Q: The target is an RWD domain-containing protein from the ananassae subgroup, possibly a single domain of it: MNHETVQKSDAKMRSSELRTLEILGYPVRIVQSEPRFKVEVIVKSSNFDQVGSPDPRVGCTLLFTCPDQYPQAPPTVRIVKKRNFPDFLDLLMLTEFGRLKGSGRGRQQIVRMVTKARALVEQMARQMKKELRLFQDAEELDVL

The starting binder is a nanobody, numbered sequentially: EVQLVESGGGLVQAGGSLRLSCVASGITVSKSDLAWYRQPPGNERDWVATIAGRYILYADSVKGRFTVSRDNAKNTLYLQMNSLEPEDTATYYCWDFGNKIWGQGTLVTVSS

A model of the two together, with the target as the first chain:
Amino acid sequence: MNHETVQKSDAKMRSSELRTLEILGYPVRIVQSEPRFKVEVIVKSSNFDQVGSPDPRVGCTLLFTCPDQYPQAPPTVRIVKKRNFPDFLDLLMLTEFGRLKGSGRGRQQIVRMVTKARALVEQMARQMKKELRLFQDAEELDVL
Amino acid sequence: EVQLVESGGGLVQAGGSLRLSCVASGITVSKSDLAWYRQPPGNERDWVATIAGRYILYADSVKGRFTVSRDNAKNTLYLQMNSLEPEDTATYYCWDFGNKIWGQGTLVTVSS
């Protein structure tokens, strides 16, 4: 496969993957097309946009940098713009991304990483919600 | 010097249960962010569960079957594994996020 044909196929696969993310409800922003393709994907807990909710919102932005050979080579990923995002979650998420790179060569790896991140973010939000409710119940005894 | 020592692995039939232990020294389990990972034969290590403060997170594959807990008096992290399946066969490792230290591992084999 010549260089031009390979690059056109890879660009089509990237565009299809980003549309899939948008259909799944993730905000996507292309940061850079050259010299390397960079894209940001926002990952938020389900309660993030609930107006007036006291529940903790957990979120981050995943910054993907795609090599020229993506999806044959994995992207690099950074976790940025973290909200309510403890240090252990950062390490856990990066470890899980590393595992997905090994199994995802030639396939849509960004969608898989975003989906994993969403599951972890949602679990974290549920745990923080339980802790906050216990604390607020104790404080409400004083108010009432 | 931080050390994590796993134990409790063995051979068990599908549907059975095991409890793994991770005895820590050089850290205080109640104040540490800790996890269980597993490495199936010929595969990479997979995350199983994390306990950090009051937060407990599980991989989707083990939710409802595995429970992580602590015994602070024994400075020990536990993994209770129920409804075991052959796919749970792996070497199980304890992990400390703060010091980035692995234990030596304990082998769990689940037979059909």

All structures and outcomes here are computed predictions, and none has been measured.

Q: The first mutant changes the binder's alanine 52 to arginine and tyrosine 58 to leucine, both in CDR2. Ala52 rests against target Phe88, and the backbone of Tyr58 hydrogen-bonds to target Gln123. What happens?

A: It ranks worse than the parent, the best design so far, and has no reliable pose. Arginine may be too long to fit beside Phe88, but the two replacements cannot be separated.

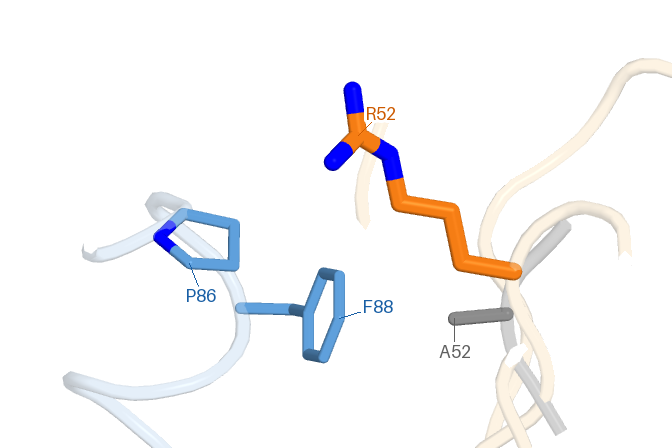
Alanine 52 to arginine near target Pro86 and Phe88, with the old side chain gray, the new one orange and target residues blue. These views use one predicted model apiece and draw its polar contacts as dashes; a bond that most other predictions lack is treated as absent in the text.

Q: What about leucine 57 to tryptophan with phenylalanine 97 to aspartate? Leu57 contacts target Phe88 and Gln123, while Phe97, in CDR3, meets target Phe88, Leu91 and Leu92.

A: Predicted affinity falls sharply, and the binder's placement becomes uncertain. Tryptophan may crowd its site, and aspartate would put a charge against nonpolar residues.

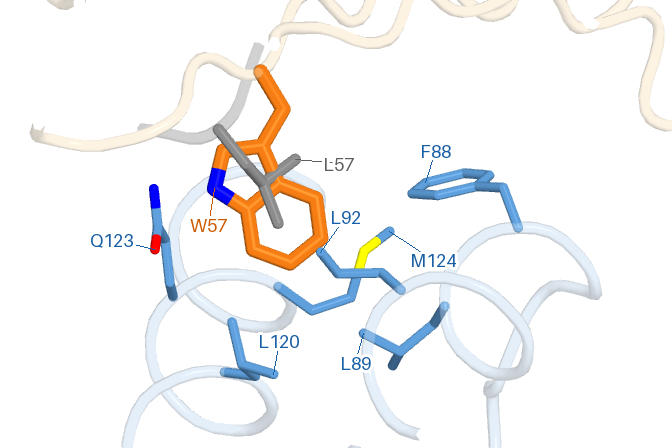
Leucine 57 to tryptophan near target Phe88, Leu120 and Gln123.

Q: Next come tyrosine 55 to glutamate and phenylalanine 97 to tyrosine. Tyr55 lies against target Phe88, Met124, Gln127, Met128 and Glu131, hydrogen-bonding to the last. Phe97 covers the target's Phe88 patch.

A: The pair ranks far worse, with no dependable complex. Glutamate could be poorly suited to the methionines and repelled by Glu131, though this mutant alone cannot assign blame.

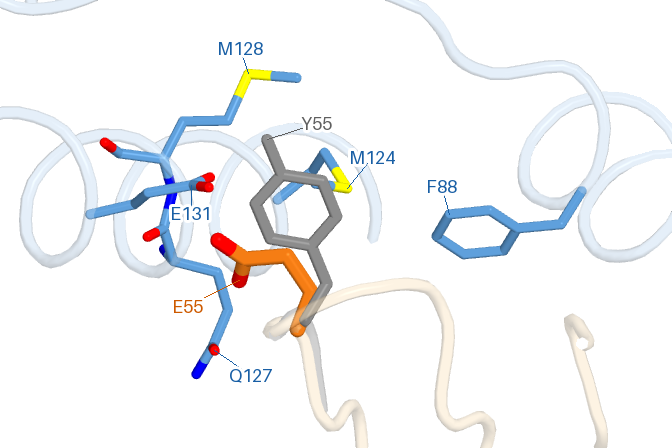
Tyrosine 55 to glutamate, laid onto the parent's pose, near target Met124, Met128 and Glu131.

Q: And phenylalanine 97 to tryptophan alone, where the old ring touches target Phe88, Leu91 and Leu92?

A: The ranking is essentially unchanged, so the parent stays. Tryptophan keeps both leucines but loses Phe88, and its broader ring may make up the difference.

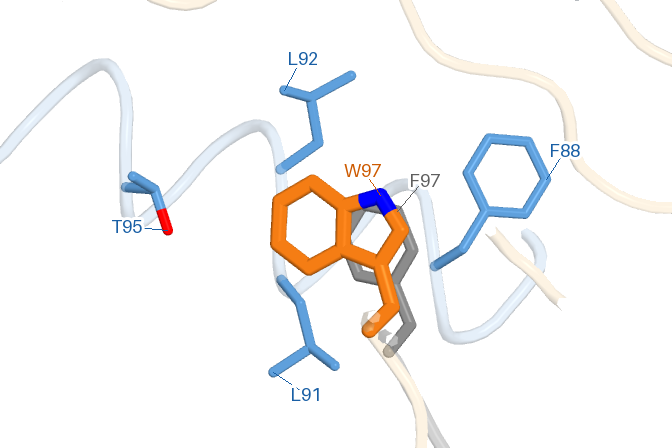
Phenylalanine 97 to tryptophan near target Phe88, Leu91 and Leu92.

Q: How do tyrosine 55 to aspartate and lysine 100 to phenylalanine fare? Tyr55 covers the target's methionines, while Lys100 in CDR3 only grazes target Leu91.

A: They bring a large predicted loss and no trustworthy pose. An acid at 55 is again suspect, though Phe100 may contribute.

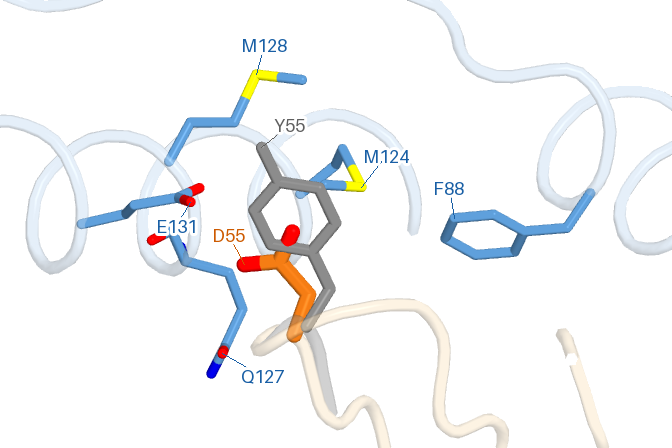
Tyrosine 55 to aspartate, laid onto the parent's pose, near target Met124, Met128 and Glu131.

Q: What does phenylalanine 97 to tyrosine do by itself, against target Phe88, Leu91 and Leu92?

A: It ranks better and becomes the parent. Tyrosine touches the same three residues, so the contacts do not explain the predicted gain. The result also points to Glu55 as the trouble in the earlier pair.

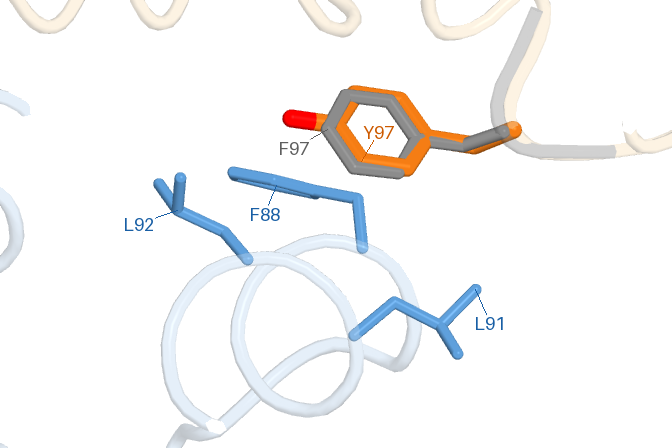
Phenylalanine 97 to tyrosine near target Phe88, Leu91 and Leu92.

Q: Now alanine 52 to lysine, at the spot beside target Phe88?

A: Predicted affinity drops steeply, and no convincing pose emerges. A site that holds a methyl group probably lacks room for a long, charged chain.

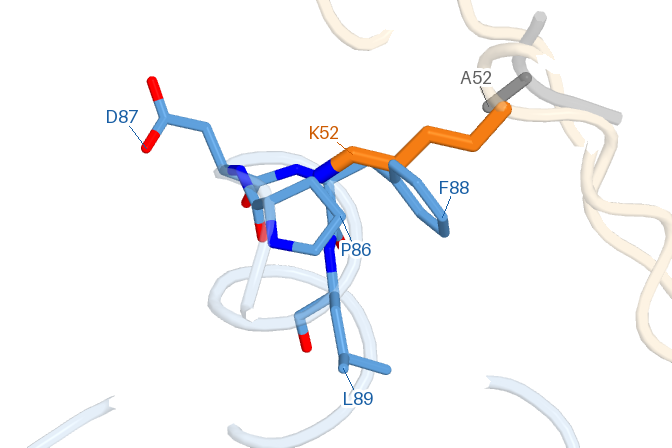
Alanine 52 to lysine, laid onto the parent's pose, near target Pro86, Asp87 and Phe88.

Q: Suppose aspartate 33 to leucine, in CDR1, joins leucine 57 to tryptophan. Both old residues touch target Phe88, and Leu57 also meets target Gln123.

A: That mutant ranks far worse and cannot be placed with confidence. Both mutants carrying Trp57 fare badly, hinting at crowding, but neither isolates it.

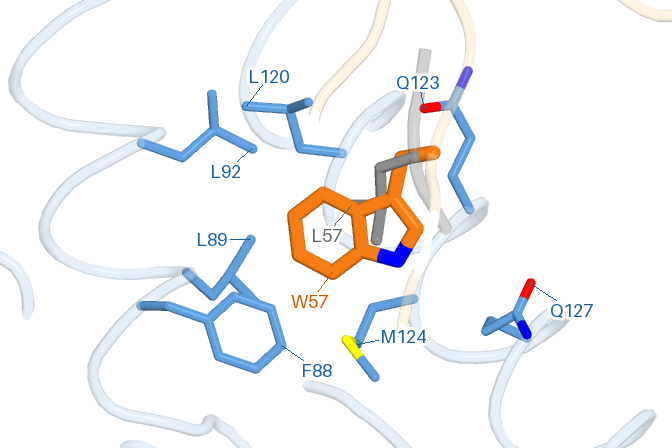
Leucine 57 to tryptophan near target Phe88, Gln123 and Gln127.

Q: What of isoleucine 56 to glutamine with tyrosine 58 to aspartate? Their backbones hydrogen-bond to target Gln127 and Gln123, respectively.

A: This is a predicted gain, and both replacements carry forward. The two bonds persist, as backbone bonds can when side chains change. Polar groups may suit these positions, but the contacts reveal neither the cause nor which replacement matters.

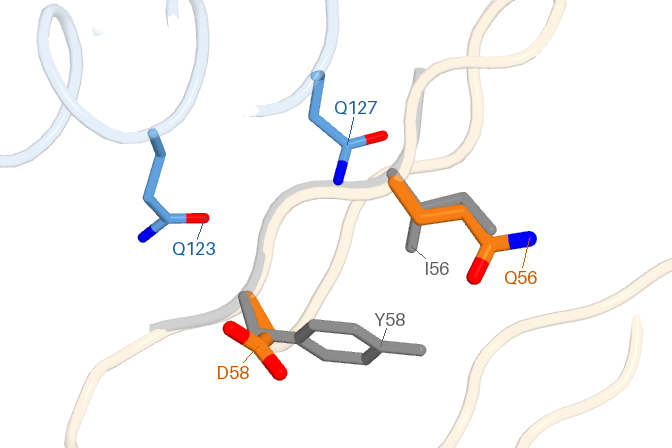
Isoleucine 56 to glutamine and tyrosine 58 to aspartate, with target Gln123 and Gln127.

Q: And leucine 57 to arginine, where leucine sits against target Phe88 and Gln123?

A: The predicted loss is large, leaving no reliable pose. Leucine probably fills a snug, largely nonpolar space that accommodates neither arginine's length nor its charge.

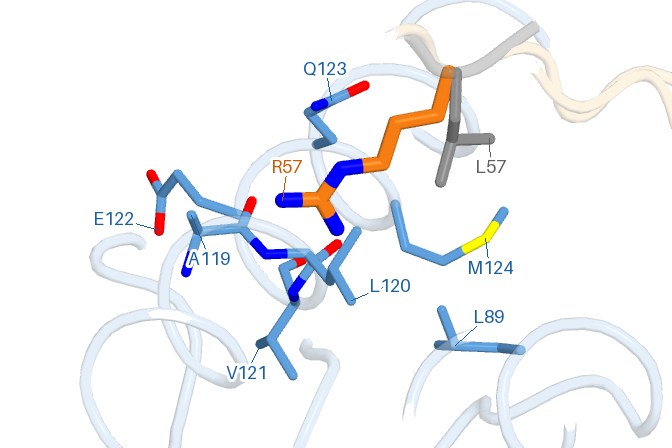
Leucine 57 to arginine, laid onto the parent's pose, near target Leu89, Leu120 and Gln123.

Q: Threonine 50 in CDR2 also touches target Phe88. What follows from threonine 50 to methionine?

A: It ranks far worse. Methionine keeps Phe88 and reaches target Leu92, and binder Arg54 gains a salt bridge to target Glu131. However, binder Asp33 and Tyr97 both lose Phe88, suggesting that the longer chain disrupts the fit around that ring.

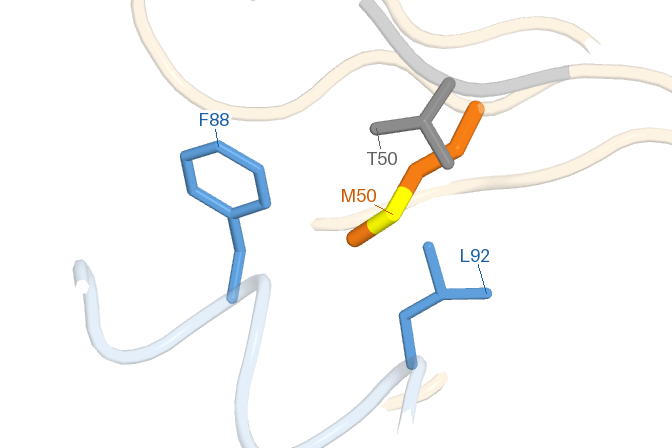
Threonine 50 to methionine near target Phe88 and Leu92.

Q: Consider leucine 57 to glycine with lysine 100 to arginine. Leu57 meets target Phe88 and Gln123, and Lys100 now leans on target Leu91.

A: Predicted affinity falls a long way, and the pose is uncertain. Glycine would leave a gap and loosen the loop, making it a likelier cause than the conservative Arg100.

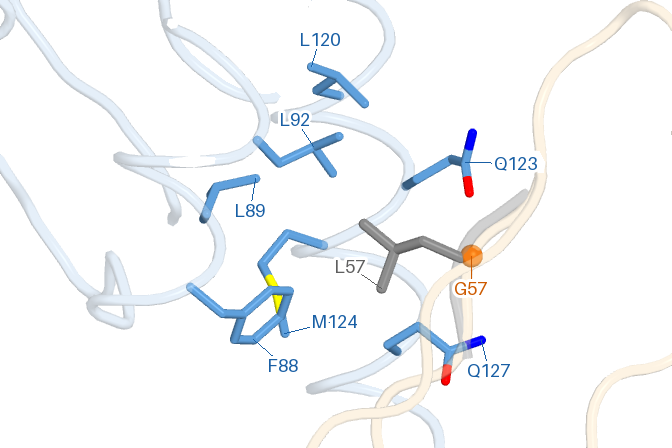
Leucine 57 to glycine, laid onto the parent's pose, near target Phe88, Leu120 and Gln123.

Q: How about tyrosine 55 to phenylalanine and glutamine 56 to arginine? Tyr55 covers the target's methionines and hydrogen-bonds to its Glu131, while the Gln56 backbone bonds to target Gln127.

A: The mutant ranks worse. Phe55 keeps the packing without the hydrogen bond, and Arg56 keeps the backbone bond. Either the missing hydroxyl or the added charge could matter.

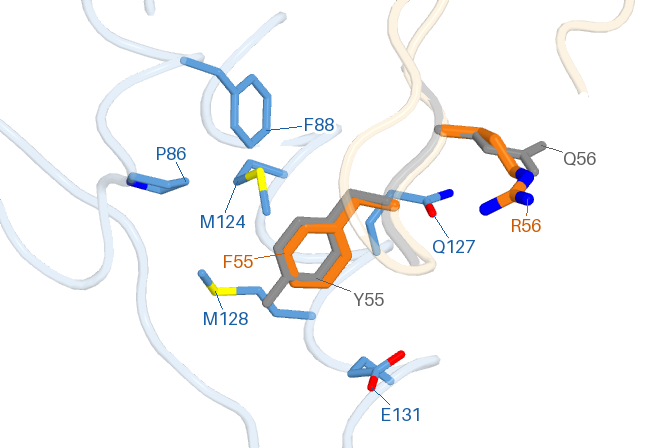
Tyrosine 55 to phenylalanine and glutamine 56 to arginine, near target Met124, Gln127 and Glu131.

Q: Then leucine 57 to glutamate with tyrosine 97 to phenylalanine? Both old residues touch target Phe88, with Leu57 also on target Gln123 and Tyr97 now on target Leu91.

A: A large predicted loss results, with no credible pose. Phe97 supports a pose in the starting design, so burying a charge at 57 is the more plausible cause.

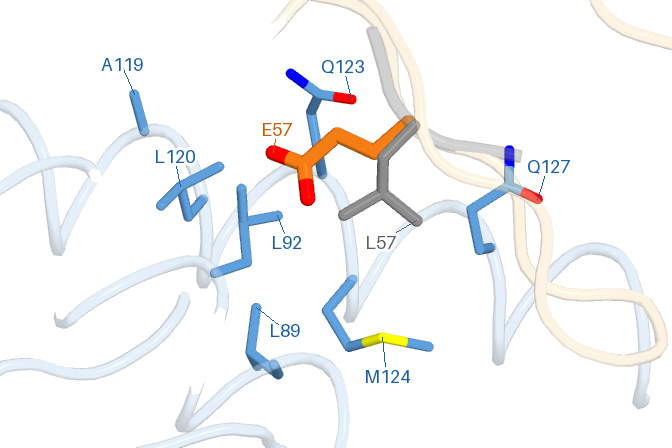
Leucine 57 to glutamate, laid onto the parent's pose, near target Leu89, Leu120 and Gln123.

Q: What about glutamine 56 to threonine and tyrosine 97 to valine? Gln56 makes its backbone bond to target Gln127, and Tyr97 spans target Phe88 and Leu91.

A: Predicted affinity falls. Thr56 preserves the bond, while Val97 retains only Leu91. Valine may cover less of the patch than an aromatic ring does, though threonine could share responsibility.

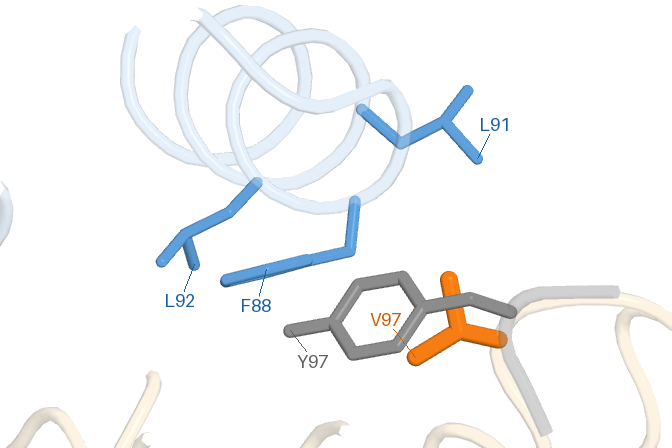
Tyrosine 97 to valine near target Phe88, Leu91 and Leu92.

Q: And tyrosine 55 to isoleucine? The ring touches target Phe88, Met124, Gln127, Met128 and Glu131, with a hydrogen bond to that glutamate.

A: It ranks better and takes over as parent. Isoleucine keeps Met124, Gln127 and Met128, giving up Phe88 and Glu131. The hydrogen bond thus appears dispensable, and a compact, branched chain may fit the methionines more closely.

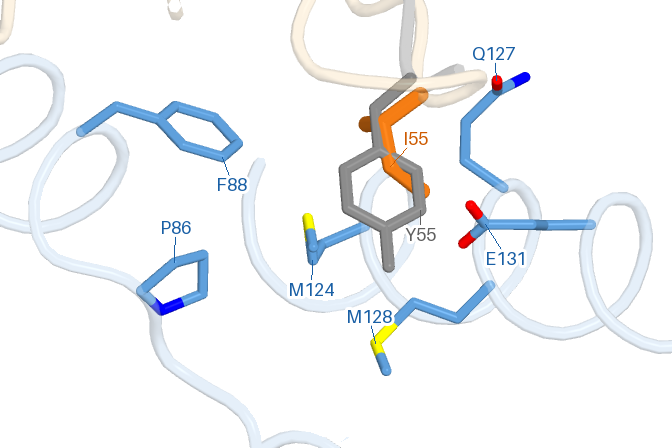
Tyrosine 55 to isoleucine near target Met124, Gln127 and Met128.

Q: What happens with alanine 52 to leucine, next to target Phe88?

A: It ranks far worse and lacks a dependable pose. Since uncharged leucine fares badly as lysine does, size seems to be the limit here.

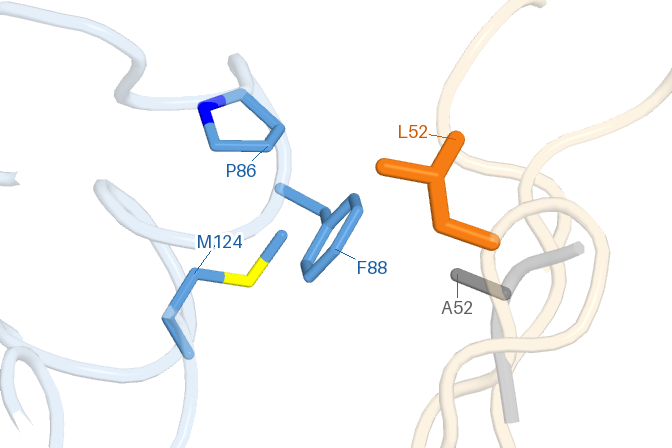
Alanine 52 to leucine near target Pro86, Phe88 and Met124.

Q: And aspartate 33 to tyrosine with isoleucine 55 to tyrosine? Asp33 touches target Phe88, and Ile55 meets target Met124, Gln127 and Met128.

A: Predicted affinity drops heavily, with no reliable placement. Restoring Tyr55 only recreates the previous parent, which has a pose, so Tyr33 is implicated, perhaps through crowding Phe88.

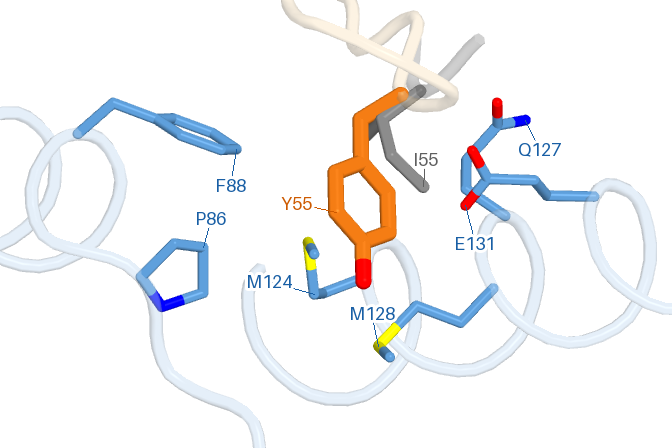
Isoleucine 55 to tyrosine, laid onto the parent's pose, near target Phe88, Met124 and Glu131.

Q: Which design ranks best overall?

A: The one combining tyrosine 55 to isoleucine, isoleucine 56 to glutamine, tyrosine 58 to aspartate and phenylalanine 97 to tyrosine. It ranks far better than the start, and its predicted interface is confident.

Its sequence is: EVQLVESGGGLVQAGGSLRLSCVASGITVSKSDLAWYRQPPGNERDWVATIAGRIQLDADSVKGRFTVSRDNAKNTLYLQMNSLEPEDTATYYCWDYGNKIWGQGTLVTVSS

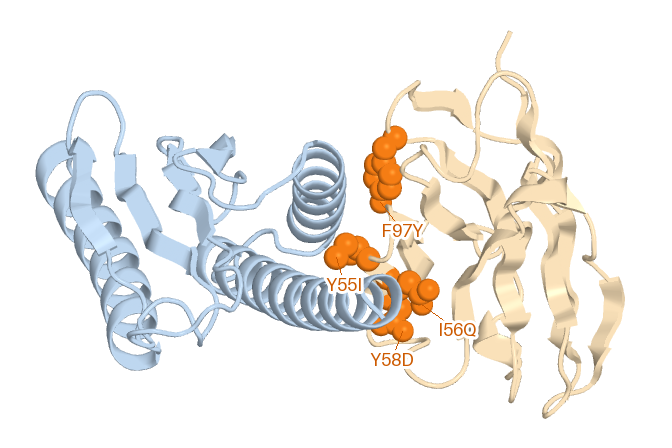
The final complex, with the target pale blue, the binder pale orange and side chains that differ from the start as orange spheres.

Q: What does this target want from a binder?

A: The predictions favor a close fit around the target's helical Phe88, with small binder residues at 33, 50 and 52, leucine at 57 and an aromatic ring at 97, preferably tyrosine. Against the target's methionines, they favor isoleucine at 55. Binder positions 56 and 58 offer backbone bonds to target Gln127 and Gln123, with glutamine and aspartate favored as a pair.

In the framework, binder Trp47 contacts target Leu92, Glu96 and Leu120, and binder Asp46 forms a salt bridge with target Arg99, though neither is varied. The predictions argue against extra bulk around Phe88, acids at 55, and charge or a gap at 57.